# Replacements at an antibody interface with a HicA family toxin

The target was a HicA family addiction module toxin from an Omnitrophica bacterium.

Target sequence: MPPRKPPVLSGRALVKALESLGYQQVSQRGSHVKLKRRYHEGEHTLVVPLHKELDKGTLGSIINRLKKYIPEETILEALQRHK

Starting antibody Fv, numbered sequentially along each chain: VH: DVQLQESGPSLVKPSQTLSLTCSVTGDSVSYGAWSWIRKFPGNRLEYMGYVIGYGFTEYNPSLKSRISITRDTSKNQYYLDLNSVTTEDTATYYCANANRNYWGQGTLVTVSA VL: DIVLTQSPATLSVTPGNSVSLSCRASQSEDIVIHWYQQKSHESPRLLIKATTQLMSGIPSRFSGSGSGTDFTLSINSVETEDFGMYFCQQNYGPPTTFGGGTKLEIK

A model of the two together, with the target as the first chain:
Amino acid sequence: MPPRKPPVLSGRALVKALESLGYQQVSQRGSHVKLKRRYHEGEHTLVVPLHKELDKGTLGSIINRLKKYIPEETILEALQRHK
Amino acid sequence: DVQLQESGPSLVKPSQTLSLTCSVTGDSVSYGAWSWIRKFPGNRLEYMGYVIGYGFTEYNPSLKSRISITRDTSKNQYYLDLNSVTTEDTATYYCANANRNYWGQGTLVTVSA
Amino acid sequence: DIVLTQSPATLSVTPGNSVSLSCRASQSEDIVIHWYQQKSHESPRLLIKATTQLMSGIPSRFSGSGSGTDFTLSINSVETEDFGMYFCQQNYGPPTTFGGGTKLEIK
């Protein structure tokens, strides 16, 4: 099976992974970038801190929000490709 | 090397459907975001939409009633269908994975009676 | 719709000189601007993502800056390969829009 745990990632690596999942960078305030993915009936917005290493809780929260829209194995595979 | 190449008709009559194929080599369309962008006469660009590797699509709202972007992972291709074209749809059409700077060479499609 | 107004429409420059291309947004929402280049008979390419992030493989003479409604693409010491069209883009508000472009040409 592919990895069951998210890898350790920088904020910029997470942004690249999210872009591979259809998210686009739309705004930034300081060290926090906002990404959106638009879909037929709405949009999903995420805010990613551009830290050199994301803490485990922050990454886990983002993954949980992504799981509402994207299968977990697809998310983890994208994270692994961009670590 | 990743390569993208557009193929399809260069001339389409008004009211017909414009159908284009993007053939991808060196990477899988099952992964990442794959888009269509067009350039009108007069050098204006329009982002038409994309399909992501597991099948979800996002379209420019101005086109959403007429556009379909689909993929065939077994052929490693993705497609543009634009229904009910008019002369205003005359443009050069590009397939792209813009975030990775992979672009096709572009194909001019003229809509004329 | 967020309108992006690029100026000037045409900018003539002698190679070796530096230039700045302007993109002005109709709304100030802490948006970021993406910059594309398209040379004659070539496909577009993304130069700068999110206002300041230089894409891999793009020469360091290109840089981006700005905030609010005013954004700038700067090219230090223009080279002959840099002539062509430059477009700004925003993804903040639907629809995604491009500016009308600036043509960079030899003086």

All structures and binding effects were computed with a model, and none was measured.

## The light-chain loops and CDR-H2

The first variant, VL Q53H, left computed binding about level with the starting design, which remained the template (the best design so far). Gln53 in CDR-L2 had hydrogen bonded to target Arg12 and Gln25, whereas histidine only rested against Arg12. Those bonds seemed dispensable.

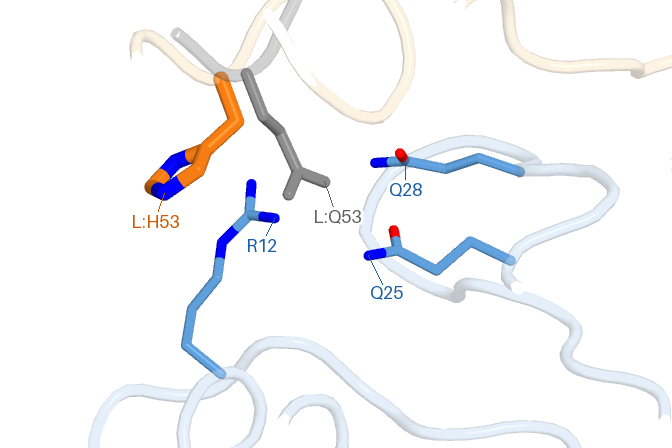
VL Q53H near target Arg12, Gln25 and Gln28, with the old side chain gray, the new one orange and the target blue. Dashes in these pictures mark polar contacts in a single prediction; only those that persist from model to model count as bonds in the text.

VH E58H + VL G93S + VL P94I was predicted to weaken binding. VH Glu58 had lain against target Arg38, which both CDR-L3 residues grazed. Removing an acid beside arginine or reshaping a glycine-proline segment might have been costly, but the variant yielded no reliable binding geometry to show why.

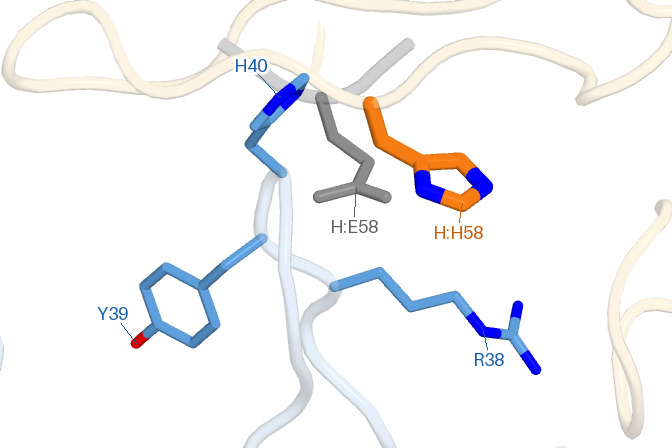
VH E58H beside target Arg38, Tyr39 and His40.

VH Y54F + E58D + A98R made little difference to predicted binding. Phe54 lacked the tyrosine's hydrogen bond to target Arg37, while Asp58 formed a salt bridge with target Arg38 and Arg98 hydrogen bonded to target Gln24. VH Tyr50 also lost hold of target Gly22, so gains and losses may have cancelled.

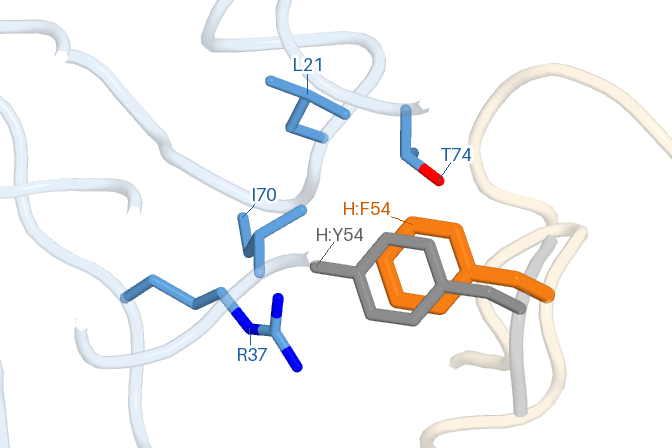
VH Y54F among target Leu21, Arg37, Ile70 and Thr74.

With VL Y92M, computed binding hardly moved. Methionine gave up the contact with target Ser27 but still covered Val26. The hydrogen bonds to target Lys36 and Arg38 survived, since they came from the binder's backbone and needed no aromatic ring.

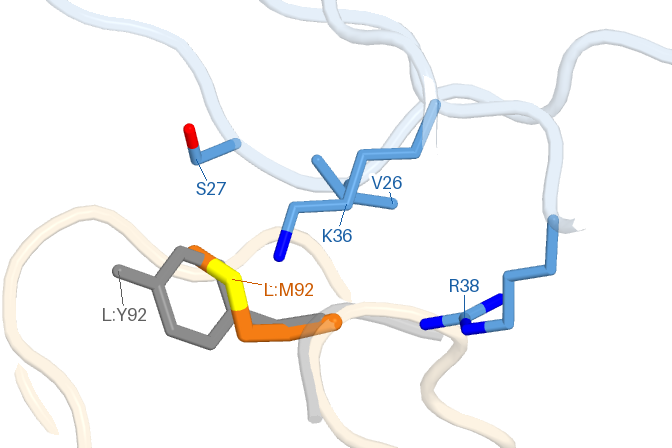
VL Y92M near target Val26, Ser27, Lys36 and Arg38.

## CDR-H1, CDR-L3 and the region around target Gln24

VH A33T was computed to be roughly neutral. Ala33 in CDR-H1 had only brushed target Glu19, Ser20 and Gly22. Threonine added a hydrogen bond to the Glu19 backbone, which apparently was not enough to matter.

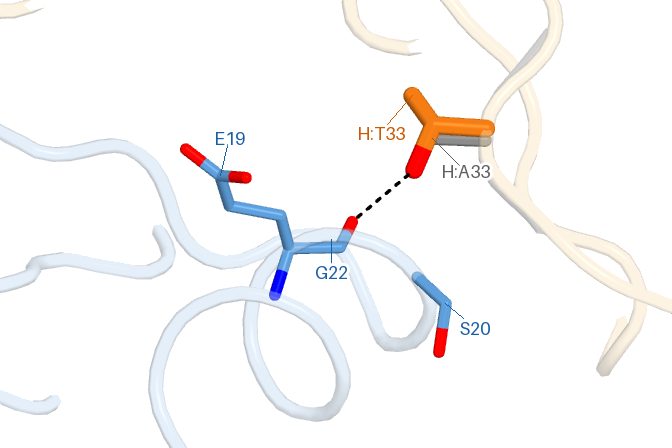
VH A33T beside target Glu19, Ser20 and Gly22.

VH A33R was predicted to strengthen binding greatly and became the template. Arginine hydrogen bonded to the target's Gly22 backbone and to Gln24, and also lay against Gln24. The antibody shifted: VH Tyr50 left Gly22, VH Asn99 bonded to Gln24, and VH Arg100 met target Glu19. A long hydrogen-bond donor probably reached partners that alanine and threonine could not, though the shift may have supplied part of the gain.

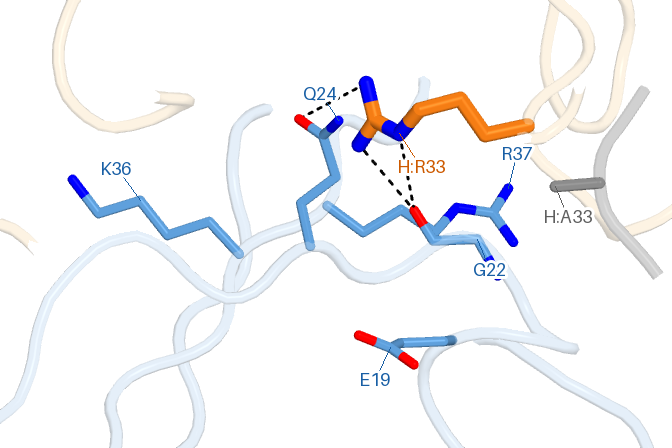
VH A33R with target Glu19, Gly22, Gln24, Lys36 and Arg37.

Computed binding went down with VL N91H. Like the asparagine in CDR-L3, histidine both touched and hydrogen bonded to target Gln24, so the contacts did not explain the loss.

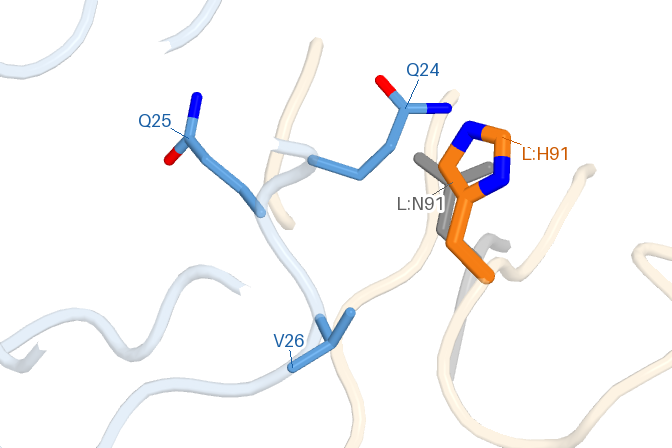
VL N91H beside target Gln24, Gln25 and Val26.

## CDR-H2 and target Arg37 to His40

VH F56L brought no clear predicted change. Leucine sat more closely against target Arg38, Tyr39 and His40 than phenylalanine had, and the VH Thr57 backbone bonded to Arg38. Despite this closer contact, the replacement was not kept.

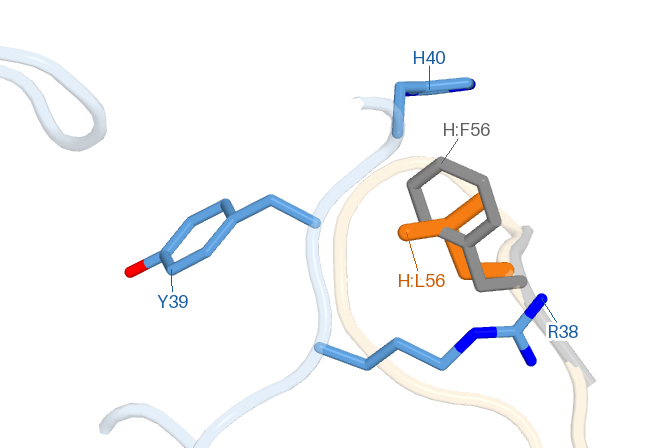
VH F56L against target Arg38, Tyr39 and His40.

VH Y54D gave a predicted gain and was carried forward. In this template Tyr54 had no steady partner, whereas aspartate formed a salt bridge with target Arg37. Pairing opposite charges probably outweighed the contacts lost elsewhere, including the hydrogen bond from VH Arg33 to target Gln24.

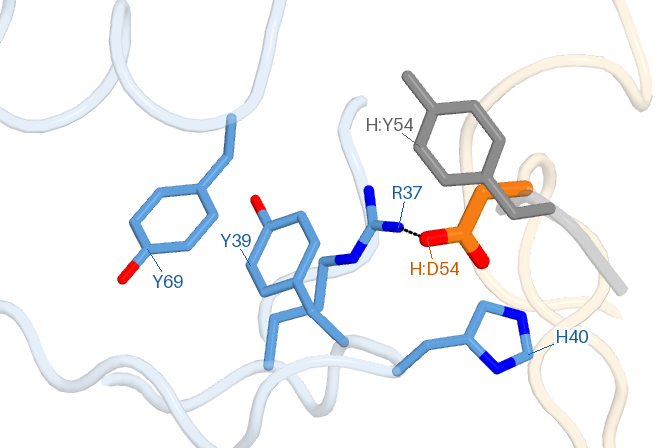
VH Y54D near target Arg37, Tyr39, His40 and Tyr69.

## The target's Gln24 to Gln28 strand and the VH loops

VH Y50W + VL V32F + VL N91S was predicted to diminish binding sharply. Trp50, like the tyrosine, scarcely reached target Arg38, and Ser91 kept the hydrogen bond to target Gln24 but lost the close fit. Phe32 in CDR-L1 spread further over the target strand. Meanwhile, VH Glu58 lost its salt bridge to Arg38, and VL Asp30 its backbone pairing with target Gln28. The damage could not be assigned to any one replacement.

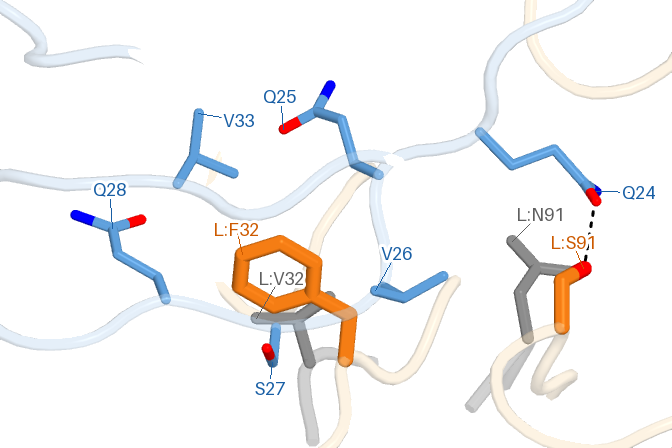
VL V32F + N91S along target Gln24 to Gln28 and Val33.

VL V32F alone was computed to be unfavorable, though less so than the combination. Valine had touched target Gln25, Ser27 and Gln28, and phenylalanine added Val26, Val33 and a backbone bond to Val26. However, VH Asn99 and Arg100 lost their contacts with target Gln24 and Glu19. Bulk on the VL side may have disturbed the seating of VH.

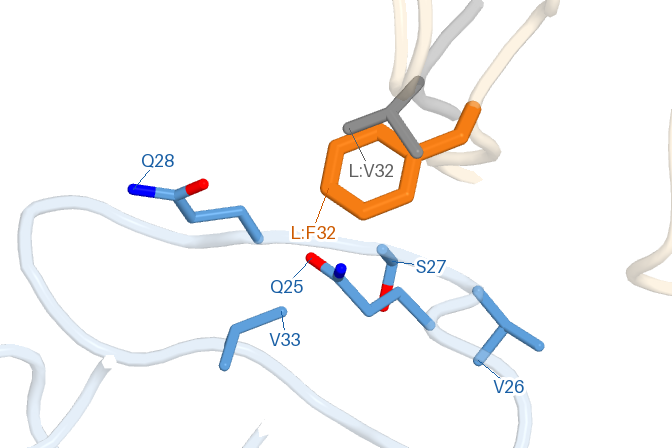
VL V32F against target Gln25 to Gln28 and Val33.

For VH Y31F + VH F56Y + VL V32L, computed binding again fell. Phe31 added target Ser20 and Glu77 to the tyrosine's contacts, Tyr56 hydrogen bonded to target Arg38, and Leu32 gained target Val26. VH Arg100 once more left target Glu19. The larger residue at VL 32 was a plausible cause, but it was not tested alone.

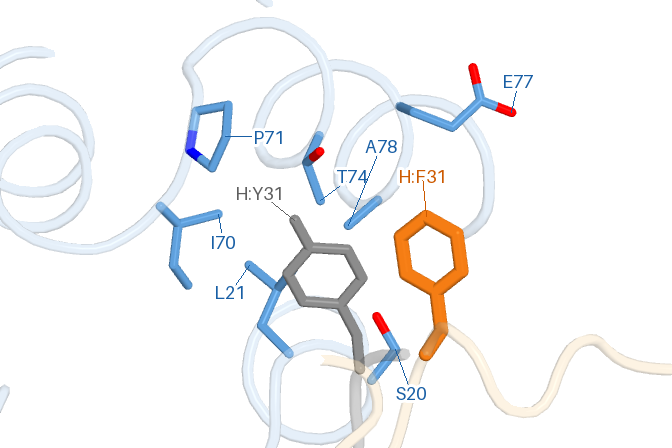
VH Y31F near target Ser20, Leu21, Thr74 and Glu77.

By itself, VH Y31F left predicted binding essentially unchanged. The ring stayed on target Leu21 and Thr74 and added Glu77 and Arg81, suggesting that the hydroxyl was unnecessary. VH Asn99 and Arg100 lost contacts here too, so that loss alone could not account for the preceding declines.

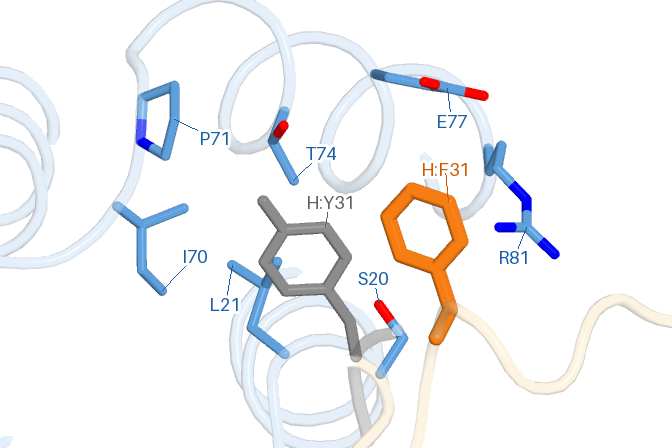
VH Y31F near target Leu21, Thr74, Glu77 and Arg81.

A predicted loss followed VL Y92E. Glutamate kept the tyrosine's contact with target Val26 and dropped Ser27. Methionine had done the same without penalty in an earlier template, so the likelier problem was a charge against the nonpolar valine.

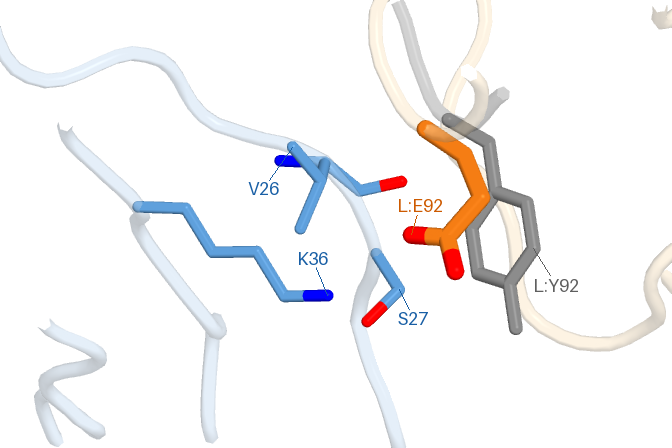
VL Y92E near target Val26, Ser27 and Lys36.

## CDR-H2, CDR-L2 and CDR-H1

VH I52L + VH F56P + VL A50G was predicted to boost binding greatly, and all three replacements entered the template. Leu52 reached target Gly22 and Arg38 as well as Arg37, the isoleucine's partner. Pro56 kept the contacts with target Arg38, Tyr39 and His40, while Gly50, like alanine, only skimmed target Gln25 and Gln28. New hydrogen bonds ran from the backbones of VH Tyr31 and Asp54 to target Arg37 and His40, respectively, suggesting that both VH loops had settled better.

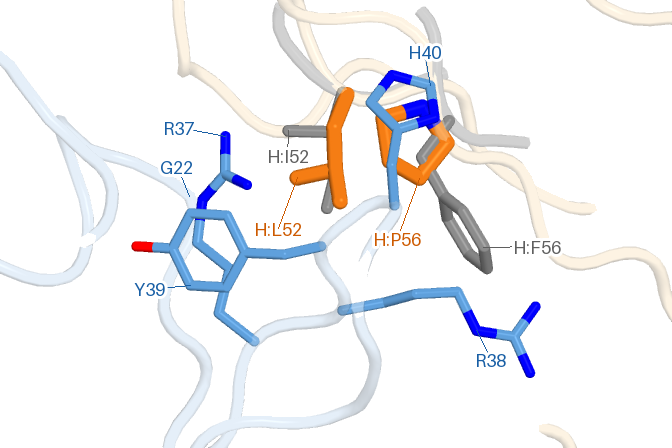
VH I52L + F56P with target Gly22 and Arg37 to His40.

The reversal VH P56F was predicted to weaken binding. Phenylalanine missed target Tyr39, VH Leu52 left target Gly22, and VH Tyr31 lost target Arg37 and Ile70. Proline therefore contributed in this template, perhaps by restricting CDR-H2 to a shape that also suited its neighbors.

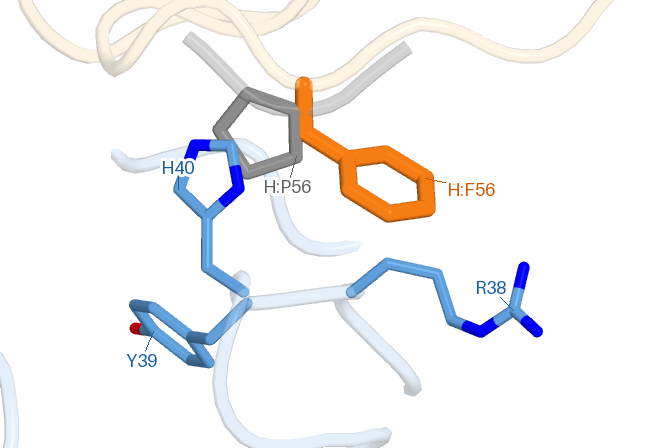
VH P56F beside target Arg38, Tyr39 and His40.

With VH G32F, computed binding dropped steeply. Glycine had only grazed target Ser20 to Gly22, whereas phenylalanine pressed against Glu19 and Ser20 and made a backbone bond to Ser20. Neighboring VH Tyr31 lost its contact with target Leu21 and its backbone bonds to Gly22 and Arg37. Glycine's small size or flexibility probably allowed the loop to lie close.

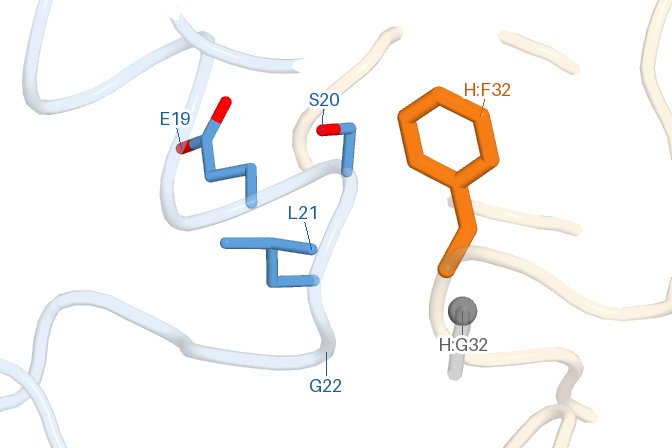
VH G32F against target Glu19 to Gly22.

## What the target wants from a binder

The best design combined VH A33R + I52L + Y54D + F56P with VL A50G. Its modelled interface was confident, and its predicted binding far exceeded that of the starting design.

Final sequences: VH: DVQLQESGPSLVKPSQTLSLTCSVTGDSVSYGRWSWIRKFPGNRLEYMGYVLGDGPTEYNPSLKSRISITRDTSKNQYYLDLNSVTTEDTATYYCANANRNYWGQGTLVTVSA VL: DIVLTQSPATLSVTPGNSVSLSCRASQSEDIVIHWYQQKSHESPRLLIKGTTQLMSGIPSRFSGSGSGTDFTLSINSVETEDFGMYFCQQNYGPPTTFGGGTKLEIK

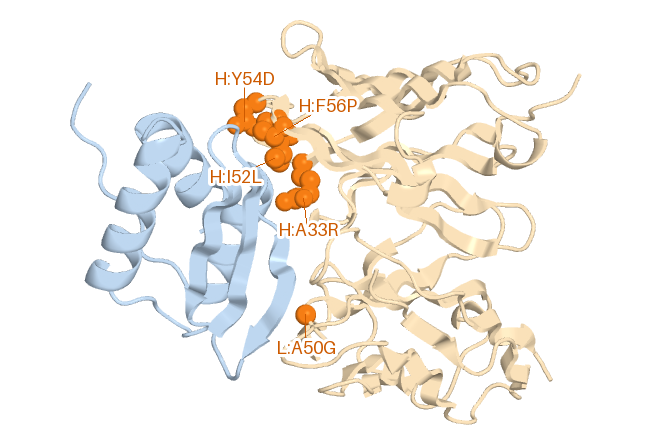
The final complex, with the target pale blue, the binder pale orange and the replaced side chains as orange spheres.

In CDR-H1, the predictions favored an aromatic ring at VH 31 against target Leu21 and Thr74, glycine at VH 32, and arginine at VH 33 reaching target Gly22, Gln24 and Lys36. In CDR-H2 they favored aspartate at VH 54 opposite target Arg37, and proline at VH 56 against target Arg38 to His40. VH Leu52 and VL Gly50 accompanied a large predicted gain, but neither was tested alone.

Along the target's Gln24 to Gln28 strand, the predictions favored keeping the compact VL Val32 and Asn91, with an uncharged, largely nonpolar residue at VL 92. Salt bridges from VH Asp27, VL Asp30 and VL Lys49 to target Arg81, Arg29 and Glu19, respectively, completed the modelled interface but were not probed directly.

The predictions argued against phenylalanine at VH 32 or VL 32, histidine at VL 91 and glutamate at VL 92. Both phenylalanines added local contacts yet lowered computed binding, so a side chain had to be judged by the fit of the whole interface.